# Fitting a helical minibinder to dTTP/UTP pyrophosphatase

How does a small protein grip a surface with so many short side chains? This site on a gammaproteobacterial dTTP/UTP pyrophosphatase is mostly helical, mixing alanine, leucine and proline with charged and polar groups. A binder has to cover the nonpolar parts without stranding the polar ones away from water.

The target sequence: MPSLYLASASPRRRELLTQIGVPLSVLVTAIDESPLPNEAPAAYVERLARGKAAAGLAMLEGRGEDGCVLGADTSVVIDGRILGKPVDQADGLAMLAALSGREHQVLTAVALAAAGGVEARVVECRVRFRQVAPEEALRYWQSGEPADKAGGYAIQGLGAIFVSRIEGSYSAVVGLPLCETAELLREFGIPCWQPVGGNPP

The starting 78-residue minibinder: SSKELERVIKKLRKEARKAGVKEEYIEKAVKFARRIAARNGGDVKIVLFILTVFYVEMDGPNNKKLAKVAKRLYKEVQ

Predicted structure:
Amino acid sequence: MPSLYLASASPRRRELLTQIGVPLSVLVTAIDESPLPNEAPAAYVERLARGKAAAGLAMLEGRGEDGCVLGADTSVVIDGRILGKPVDQADGLAMLAALSGREHQVLTAVALAAAGGVEARVVECRVRFRQVAPEEALRYWQSGEPADKAGGYAIQGLGAIFVSRIEGSYSAVVGLPLCETAELLREFGIPCWQPVGGNPP
Amino acid sequence: SSKELERVIKKLRKEARKAGVKEEYIEKAVKFARRIAARNGGDVKIVLFILTVFYVEMDGPNNKKLAKVAKRLYKEVQ
């Protein structure tokens, strides 16, 4: 059974893998996350997920180690635009204003890389916000939660109260499509539901 | 759009003057609105949303009146 490494700093992705009983170690990776000219959002998230997995695999190979590396990326998309992480308060409020009372897409890619190859999946979800009042959005920004989140919100947190409907995979909206991830892990010989230390019920 | 933004700015000036806001405060609000628009593709919904947030936090009768004007205009563009 190969060792699994997560090439992501996201606590949510680590928690999701632990939730389904998959032991892991975290790798610190850095790649150029600049979009390519005219790149479609689905292509963008897949390229980044593959790039993070490949960068992590290169690190293991450079250390003479074997294993599988999981990369992932999530984009919030509205009007064909990718809403990244807010650069400041004004940007975060602009994102909430754009999402308010509307449906948007959340695209999450997962990639698994090992010596034998790389496989990826892209999952598209639709998420609807109720109307978000400007004063409410300010209080949400002041909580600190939106500052490091794509689209300026988190469904698994304080921002949950904005979401009135989801179509698709909830775990994909959080940051990792667990159904597709489990399928990829099985293909690479990594079972879910393993004993993981100290995992709360 | 540029045309929609200018219409909203004109209405912002009109409603703020009607509410008794001093001209220097109106011009600061307009300048800020244009800066917001430049960063957000001229989207008037975003402009009015952010103006409302900004002025709700500020003290003083001119700023409180601007908050109310911005909020009303925001509801109108929903």
């Amino acid at each position: 059974m190969p060792s699994l490494y997560l090439a992501s700093a996201s606590p949510r992705r680590r928690e999701l893998l632990t939730q389904i009983g998959v032991p892991l170690s975290v790798l610190v990776t850095a790649i150029d996350e600049s979009p390519l000219p005219n790149e479609a959002p689905a292509a963008y998230v897949e390229r980044l997920a593959r790039g993070k997995a490949a960068a992590g695999l290169a690190m293991l190979e450079g250390r003479g180690e074997d294993g599988c590396v999981l990369g992932a990326d999530t984009s919030v998309v509205i009007d064909g635009r990718i809403l990244g992480k807010p650069v400041d308060q004004a940007d975060g409020l602009a994102m909430l204003a754009a999402l308010s009372g509307r449906e948007h897409q959340v695209l999450t890619a997962v990639a698994l890389a090992a010596a034998g190859g790389v496989e990826a999946r892209v999952v598209e979800c639709r998420v609807r916000f109720r109307q978000v009042a400007p004063e409410e959005a300010l209080r949400y920004w002041q909580s600190g939660e939106p500052a490091d989140k794509a689209g300026g919100y988190a469904i698994q947190g304080l921002g949950a109260i904005f979401v009135s409907r989801i179509e698709g995979s909830y775990s994909a909206v959080v940051g990792l499509p667990l159904c597709e991830t489990a399928e990829l892990l099985r293909e690479f010989g990594i079972p879910c539901w393993q004993p993981v230390g100290g995992n709360p019920p | 759009s540029s045309k929609e933004l200018e219409r909203v700015i004109k209405k912002l000036r009109k409603e703020a003057r009607k509410a008794g806001v001093k001209e220097e405060y109106i011009e600061k609000a307009v300048k800020f609105a244009r800066r917001i628009a430049a960063r957000n593709g001229g989207d008037v919904k975003i402009v009015l949303f952010i103006l409302t947030v900004f002025y709700v936090e500020m003290d003083g009768p001119n700023n409180k009146k601007l908050a109310k004007v911005a909020k009303r205009l925001y509801k109108e563009v929903q």

Every structure and outcome here is a computed view of the interface, and none comes from an experiment. Each design mutates the incumbent, the best design so far, and is compared with it. Mutations carry forward only when their design takes over. Residues numbered above 80 below are the target's, and the rest are the binder's.

## K45Y, F49T and K71H

The binder's K45 hydrogen-bonds to the target backbone at A97 and S100, F49 lies against L93, A97, A133, P134 and A137, and K71 forms a salt bridge with E135. What happens when they become tyrosine, threonine and histidine?

Predicted binding is weaker, and no reliable bound arrangement emerges. Losing the broad phenylalanine ring is a plausible cause, though the mutations cannot be separated.

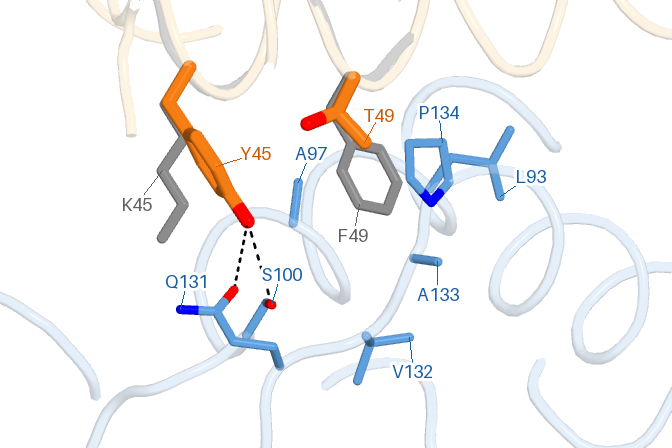
F49T and K45Y, with old side chains in gray, new ones in orange, and target residues including L93, A97, S100 and P134 in blue. These views use one predicted model apiece and draw its polar contacts as dashes; the text counts only contacts that most of the models share.

## F49Y, T52I and V53W

Along helix 3 from F49, T52 touches P134, while V53 meets L93, P134 and L138. How does a larger side chain at each position fare?

This is a much poorer predicted binder, with no dependable placement on the target. The added bulk may hold the helix off the surface.

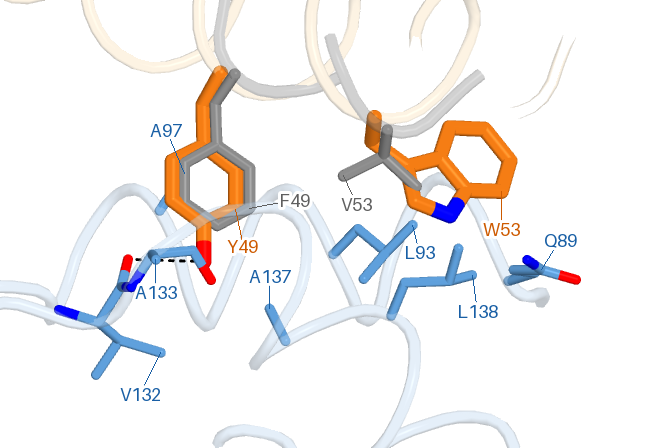
F49Y and V53W near target residues Q89, L93, A97 and L138.

## K11R, E57G and K75E

K11 and K75 make no lasting contact with the target, while E57 rests on L138. What if the lysines become arginine and glutamate, and E57 becomes glycine?

Predicted affinity is about the same, so the incumbent stays. None of the new residues holds a contact, suggesting that E57 contributes little at this stage.

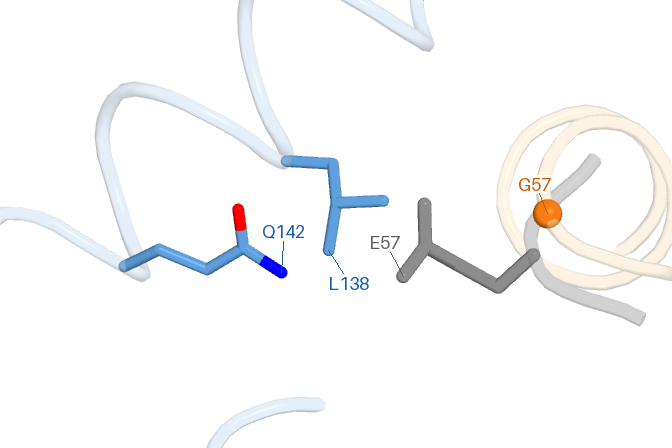
E57G beside target residues L138 and Q142.

## K45L and K71H

What follows when leucine and histidine replace the lysines that reach the target backbone and E135?

Predicted binding is essentially unchanged, and neither mutation is kept. L45 has no stable partner and H71 only grazes P134, so both polar links look dispensable here.

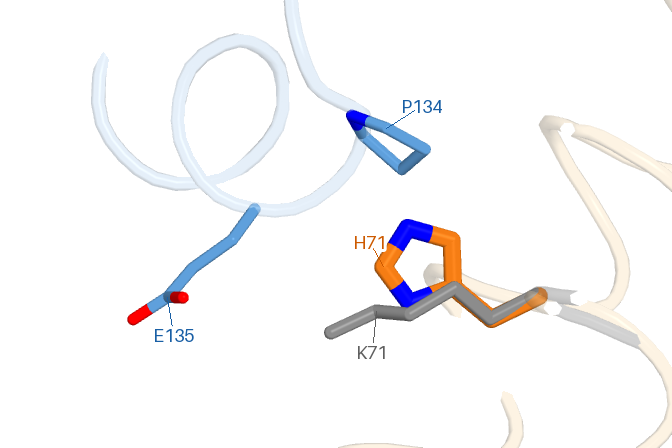
K71H beside target residues P134 and E135.

## R39N, I46Y and Y74L

R39 in helix 2 pairs with D88, I46 in helix 3 covers A94 and A97, and Y74 in helix 4 leans on P134. How do asparagine, tyrosine and leucine compare?

Predicted affinity is far lower, and the binder's position becomes uncertain. A lost charge, crowding at the alanines or a missing ring could each contribute.

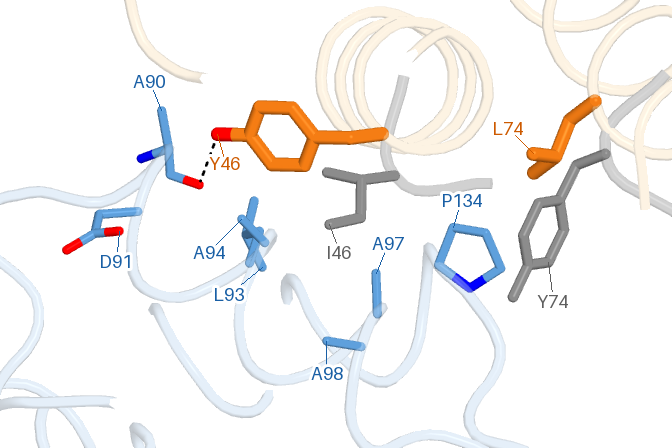
I46Y and Y74L with target residues A94, A97 and P134.

## F49V, V53Y and Y74F

F49, V53 and Y74 all touch the target's P134. What comes of moving a ring from position 49 to 53 and removing Y74's hydroxyl?

Predicted binding is much weaker, without a trustworthy model of the complex. A ring one helical turn away probably cannot stand in for F49.

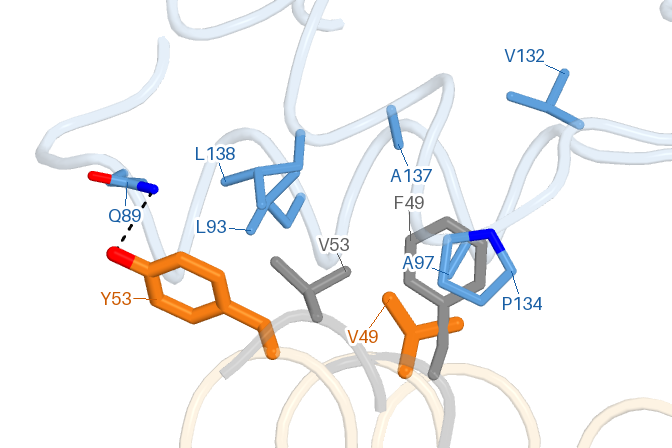
F49V and V53Y among target residues L93, A97, P134 and L138.

## V56M

V56, in helix 3, only brushes E135. What does a longer, unbranched methionine do?

It makes a much better predicted binder, which becomes the incumbent. M56 lies against P134, E135 and L138, while I50 gains L93 and F54 gains Q89 and A90. The flexible chain seems to span a gap that valine cannot, helping the helix settle.

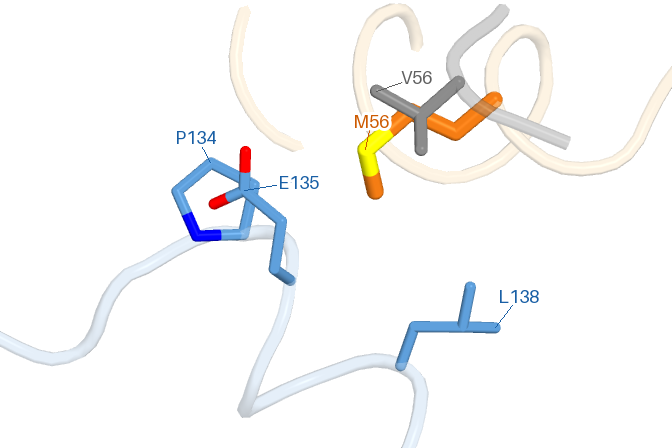
V56M with target residues P134, E135 and L138.

## I50M, F54I and M56W

I50 contacts L93 and A94, F54 covers Q89, A90 and L93, and M56 spans P134, E135 and L138. Do other hydrophobic shapes suit these spots?

Predicted affinity is much lower. M50 adds A90 and I46 adds A98, but I54 loses touch and W56 gives up P134. The R39–D88 salt bridge and an E57–Q142 hydrogen bond also vanish, suggesting a shift across the interface.

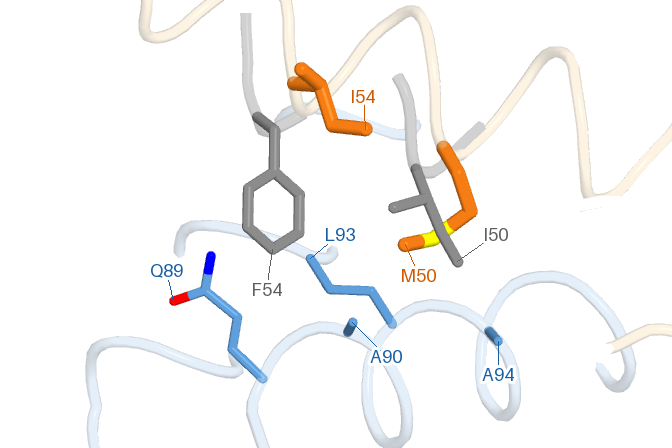
I50M and F54I facing target residues Q89, A90, L93 and A94.

## E57M

In the incumbent, E57 rests on L138 and hydrogen-bonds to Q142. How does a nonpolar chain of similar length compare?

Predicted binding is weaker. M57 keeps the L138 contact but lacks the hydrogen bond, which now appears to be useful.

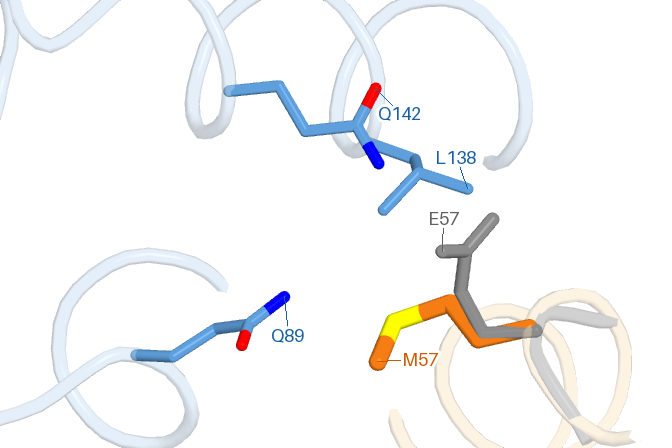
E57M near target residues Q89, L138 and Q142.

## R39I

R39 forms a salt bridge with the target's D88. What is the effect of isoleucine here?

The design is a far poorer predicted binder and finds no convincing docking position. Short and uncharged, isoleucine cannot reproduce an ion pair that probably anchors helix 2.

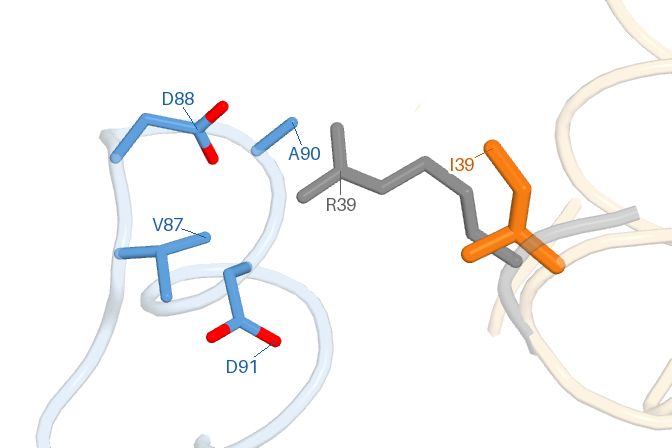
R39I near target residues D88, A90 and D91.

## K71F

K71 reaches from helix 4 to pair with E135. What if it becomes aromatic?

Predicted affinity is lower. F71 settles on P134, while Y74 loses its contact there. Since the salt bridge went without net cost in the K45L and K71H design, displacing Y74 may matter more.

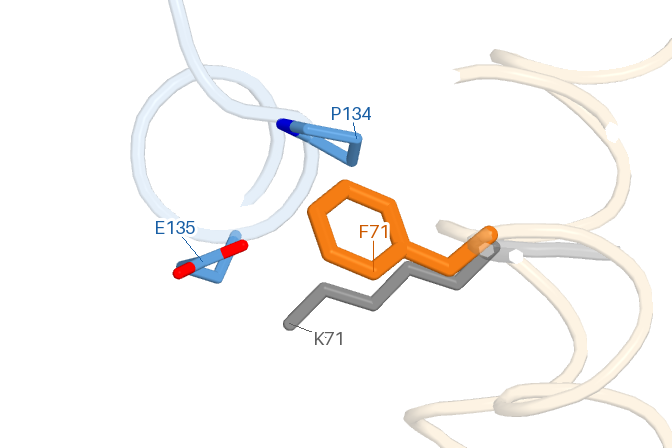
K71F with target residues P134 and E135.

## K45V and E57D

K45 bonds to the backbone of A97, and E57 engages L138 and Q142. What does shortening both do?

Predicted binding is stronger, and both mutations enter the incumbent. V45 makes no persistent contact, while D57 keeps both partners. Aspartate may hold the same bond with less flexibility to lose, but the contacts alone do not explain the gain.

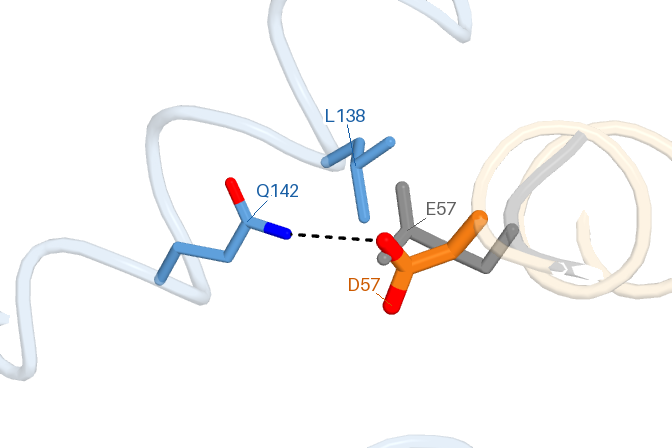
E57D beside target residues L138 and Q142.

## I50A, V53G and F54E

I50, V53 and F54 all meet L93, and between them cover Q89, A90, A94, P134 and L138. What happens when the first two shrink and the third turns acidic?

Predicted affinity is higher, making this the incumbent. A50 and G53 only skim the target and M56 leaves P134, but E54 hydrogen-bonds to Q89. On helix 2, F32 and I36 now reach A90, and R35 pairs with D88. A slimmer helix 3 plausibly lets its neighbor approach.

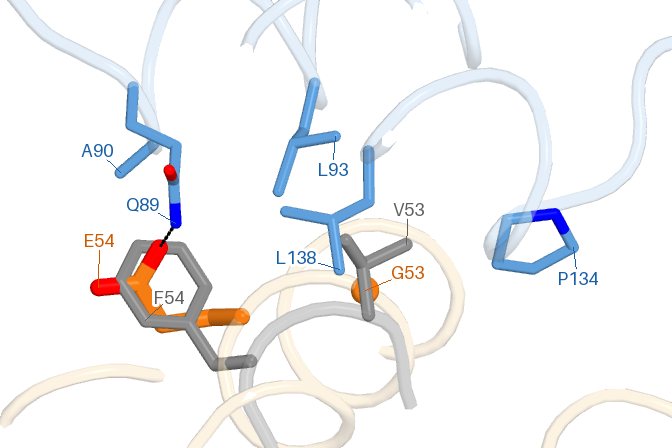
F54E and V53G with target residues Q89, L93, P134 and L138.

## R35H and R39M

R35 now pairs with D88, and R39 with D91. How do histidine and methionine serve in their place?

Predicted binding is far weaker, and the complex is no longer well defined. Neither replacement is reliably positive, which likely leaves the target's aspartates without partners.

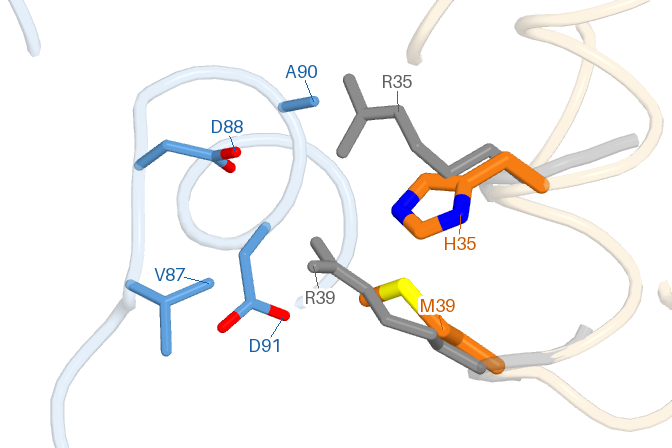
R35H and R39M opposite target residues D88 and D91.

## A50W

A50 sits lightly against A90, L93 and A94. What does tryptophan make of this space?

The result is a much poorer predicted binder that cannot be placed with confidence. The light contact probably reflects a narrow gap, with no room for an indole ring.

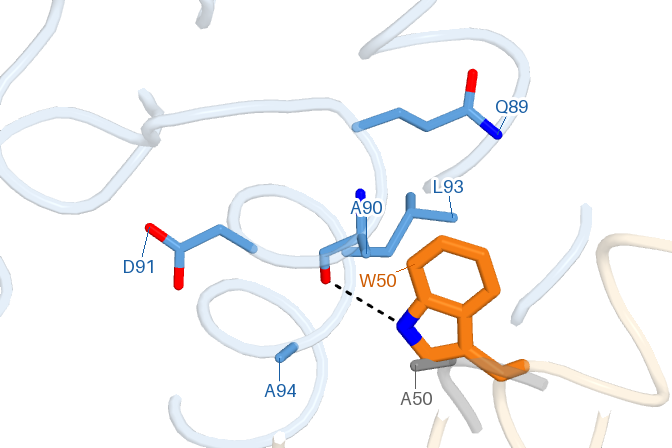
A50W against target residues A90, L93 and A94.

## F49V and Q78S

F49 nestles among L93, A97, V132, A133, P134 and A137, while the binder's terminal Q78 grazes Q131. What if both get smaller?

Predicted affinity is far lower. V49 retains only A97 and P134, S78 has no regular contact, and the R35–D88 bridge disappears. The lost ring is the likelier cause, given how little Q78 touches.

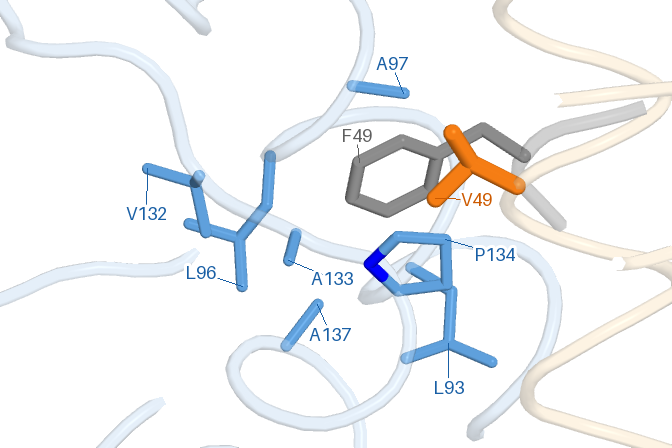
F49V among target residues L93, A97, V132, P134 and A137.

## N40S and D57F

N40, in a binder loop, hydrogen-bonds to R81, and D57 meets L138 and Q142. How do serine and phenylalanine fare?

Predicted binding is much weaker. S40 hardly reaches R81, F57 lies on E135 and L138 without bonding to Q142, and K71 loses its salt bridge. The ring apparently cannot repay these polar losses.

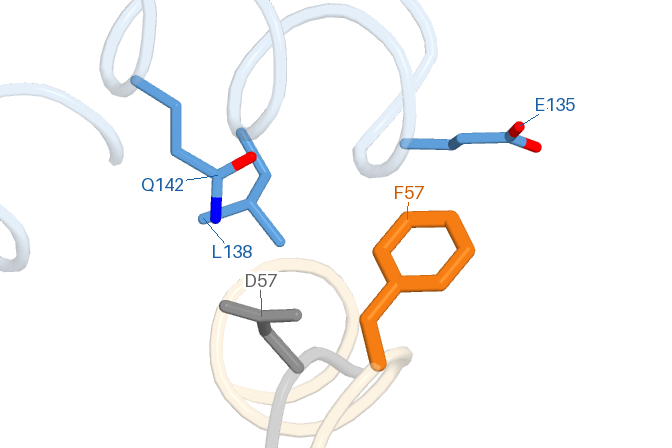
D57F with target residues E135, L138 and Q142.

## I46T and K71R

I46 covers A94, A97 and A98, and K71 pairs with E135. What do threonine and arginine bring?

This is a far poorer predicted binder. T46 loses A98, although R71 keeps the salt bridge, M56 gains contact with L138 and D57 pairs with R139. A small polar residue may suit the alanine patch badly, but the contacts explain so large a drop only partly.

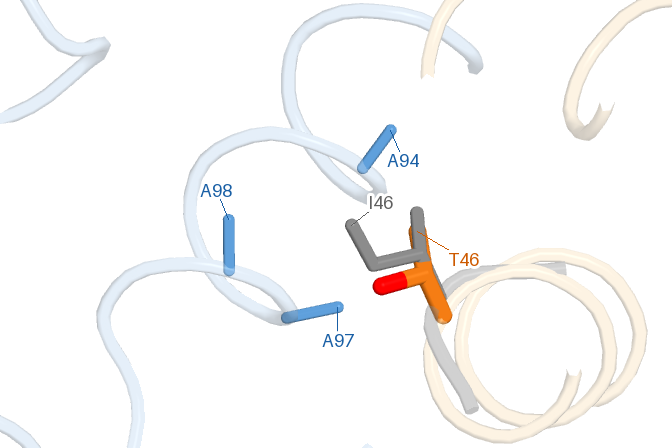
I46T over target residues A94, A97 and A98.

## The final design: K45V, I50A, V53G, F54E, V56M and E57D

The best design carries these six mutations. Its predicted binding is much stronger than the start's, and its interface is modelled with confidence.

Its sequence: SSKELERVIKKLRKEARKAGVKEEYIEKAVKFARRIAARNGGDVVIVLFALTGEYMDMDGPNNKKLAKVAKRLYKEVQ

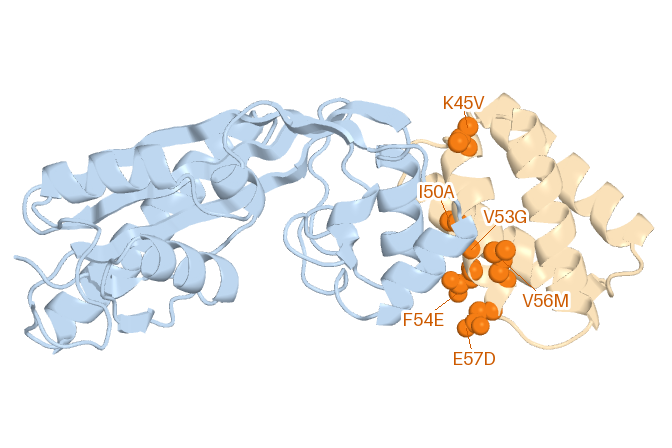
The final complex, with the target in pale blue, the binder in pale orange, and side chains that differ from the start as orange spheres.

## What this target wants

The predictions favor a nonpolar center on the binder: phenylalanine at 49 between the target's L93 and P134, isoleucine at 46 over the alanines, and flexible methionine at 56 against E135. T52 and Y74 also rest on P134. Small residues at 50 and 53, adopted together with E54, appear to leave room for F32 and I36 to reach A90.

Around the rim, they favor polar partners: arginines at 35 and 39 for D88 and D91, N40 for R81, E54 for Q89, D57 for Q142 and, less decisively, K71 for E135.

They argue against shrinking F49, removing the arginines' charge, making position 57 hydrophobic, or placing large rings at 50 and 53. Much of that evidence comes from combined mutations, so the firmest lessons are those of the single changes at 39, 50, 56, 57 and 71.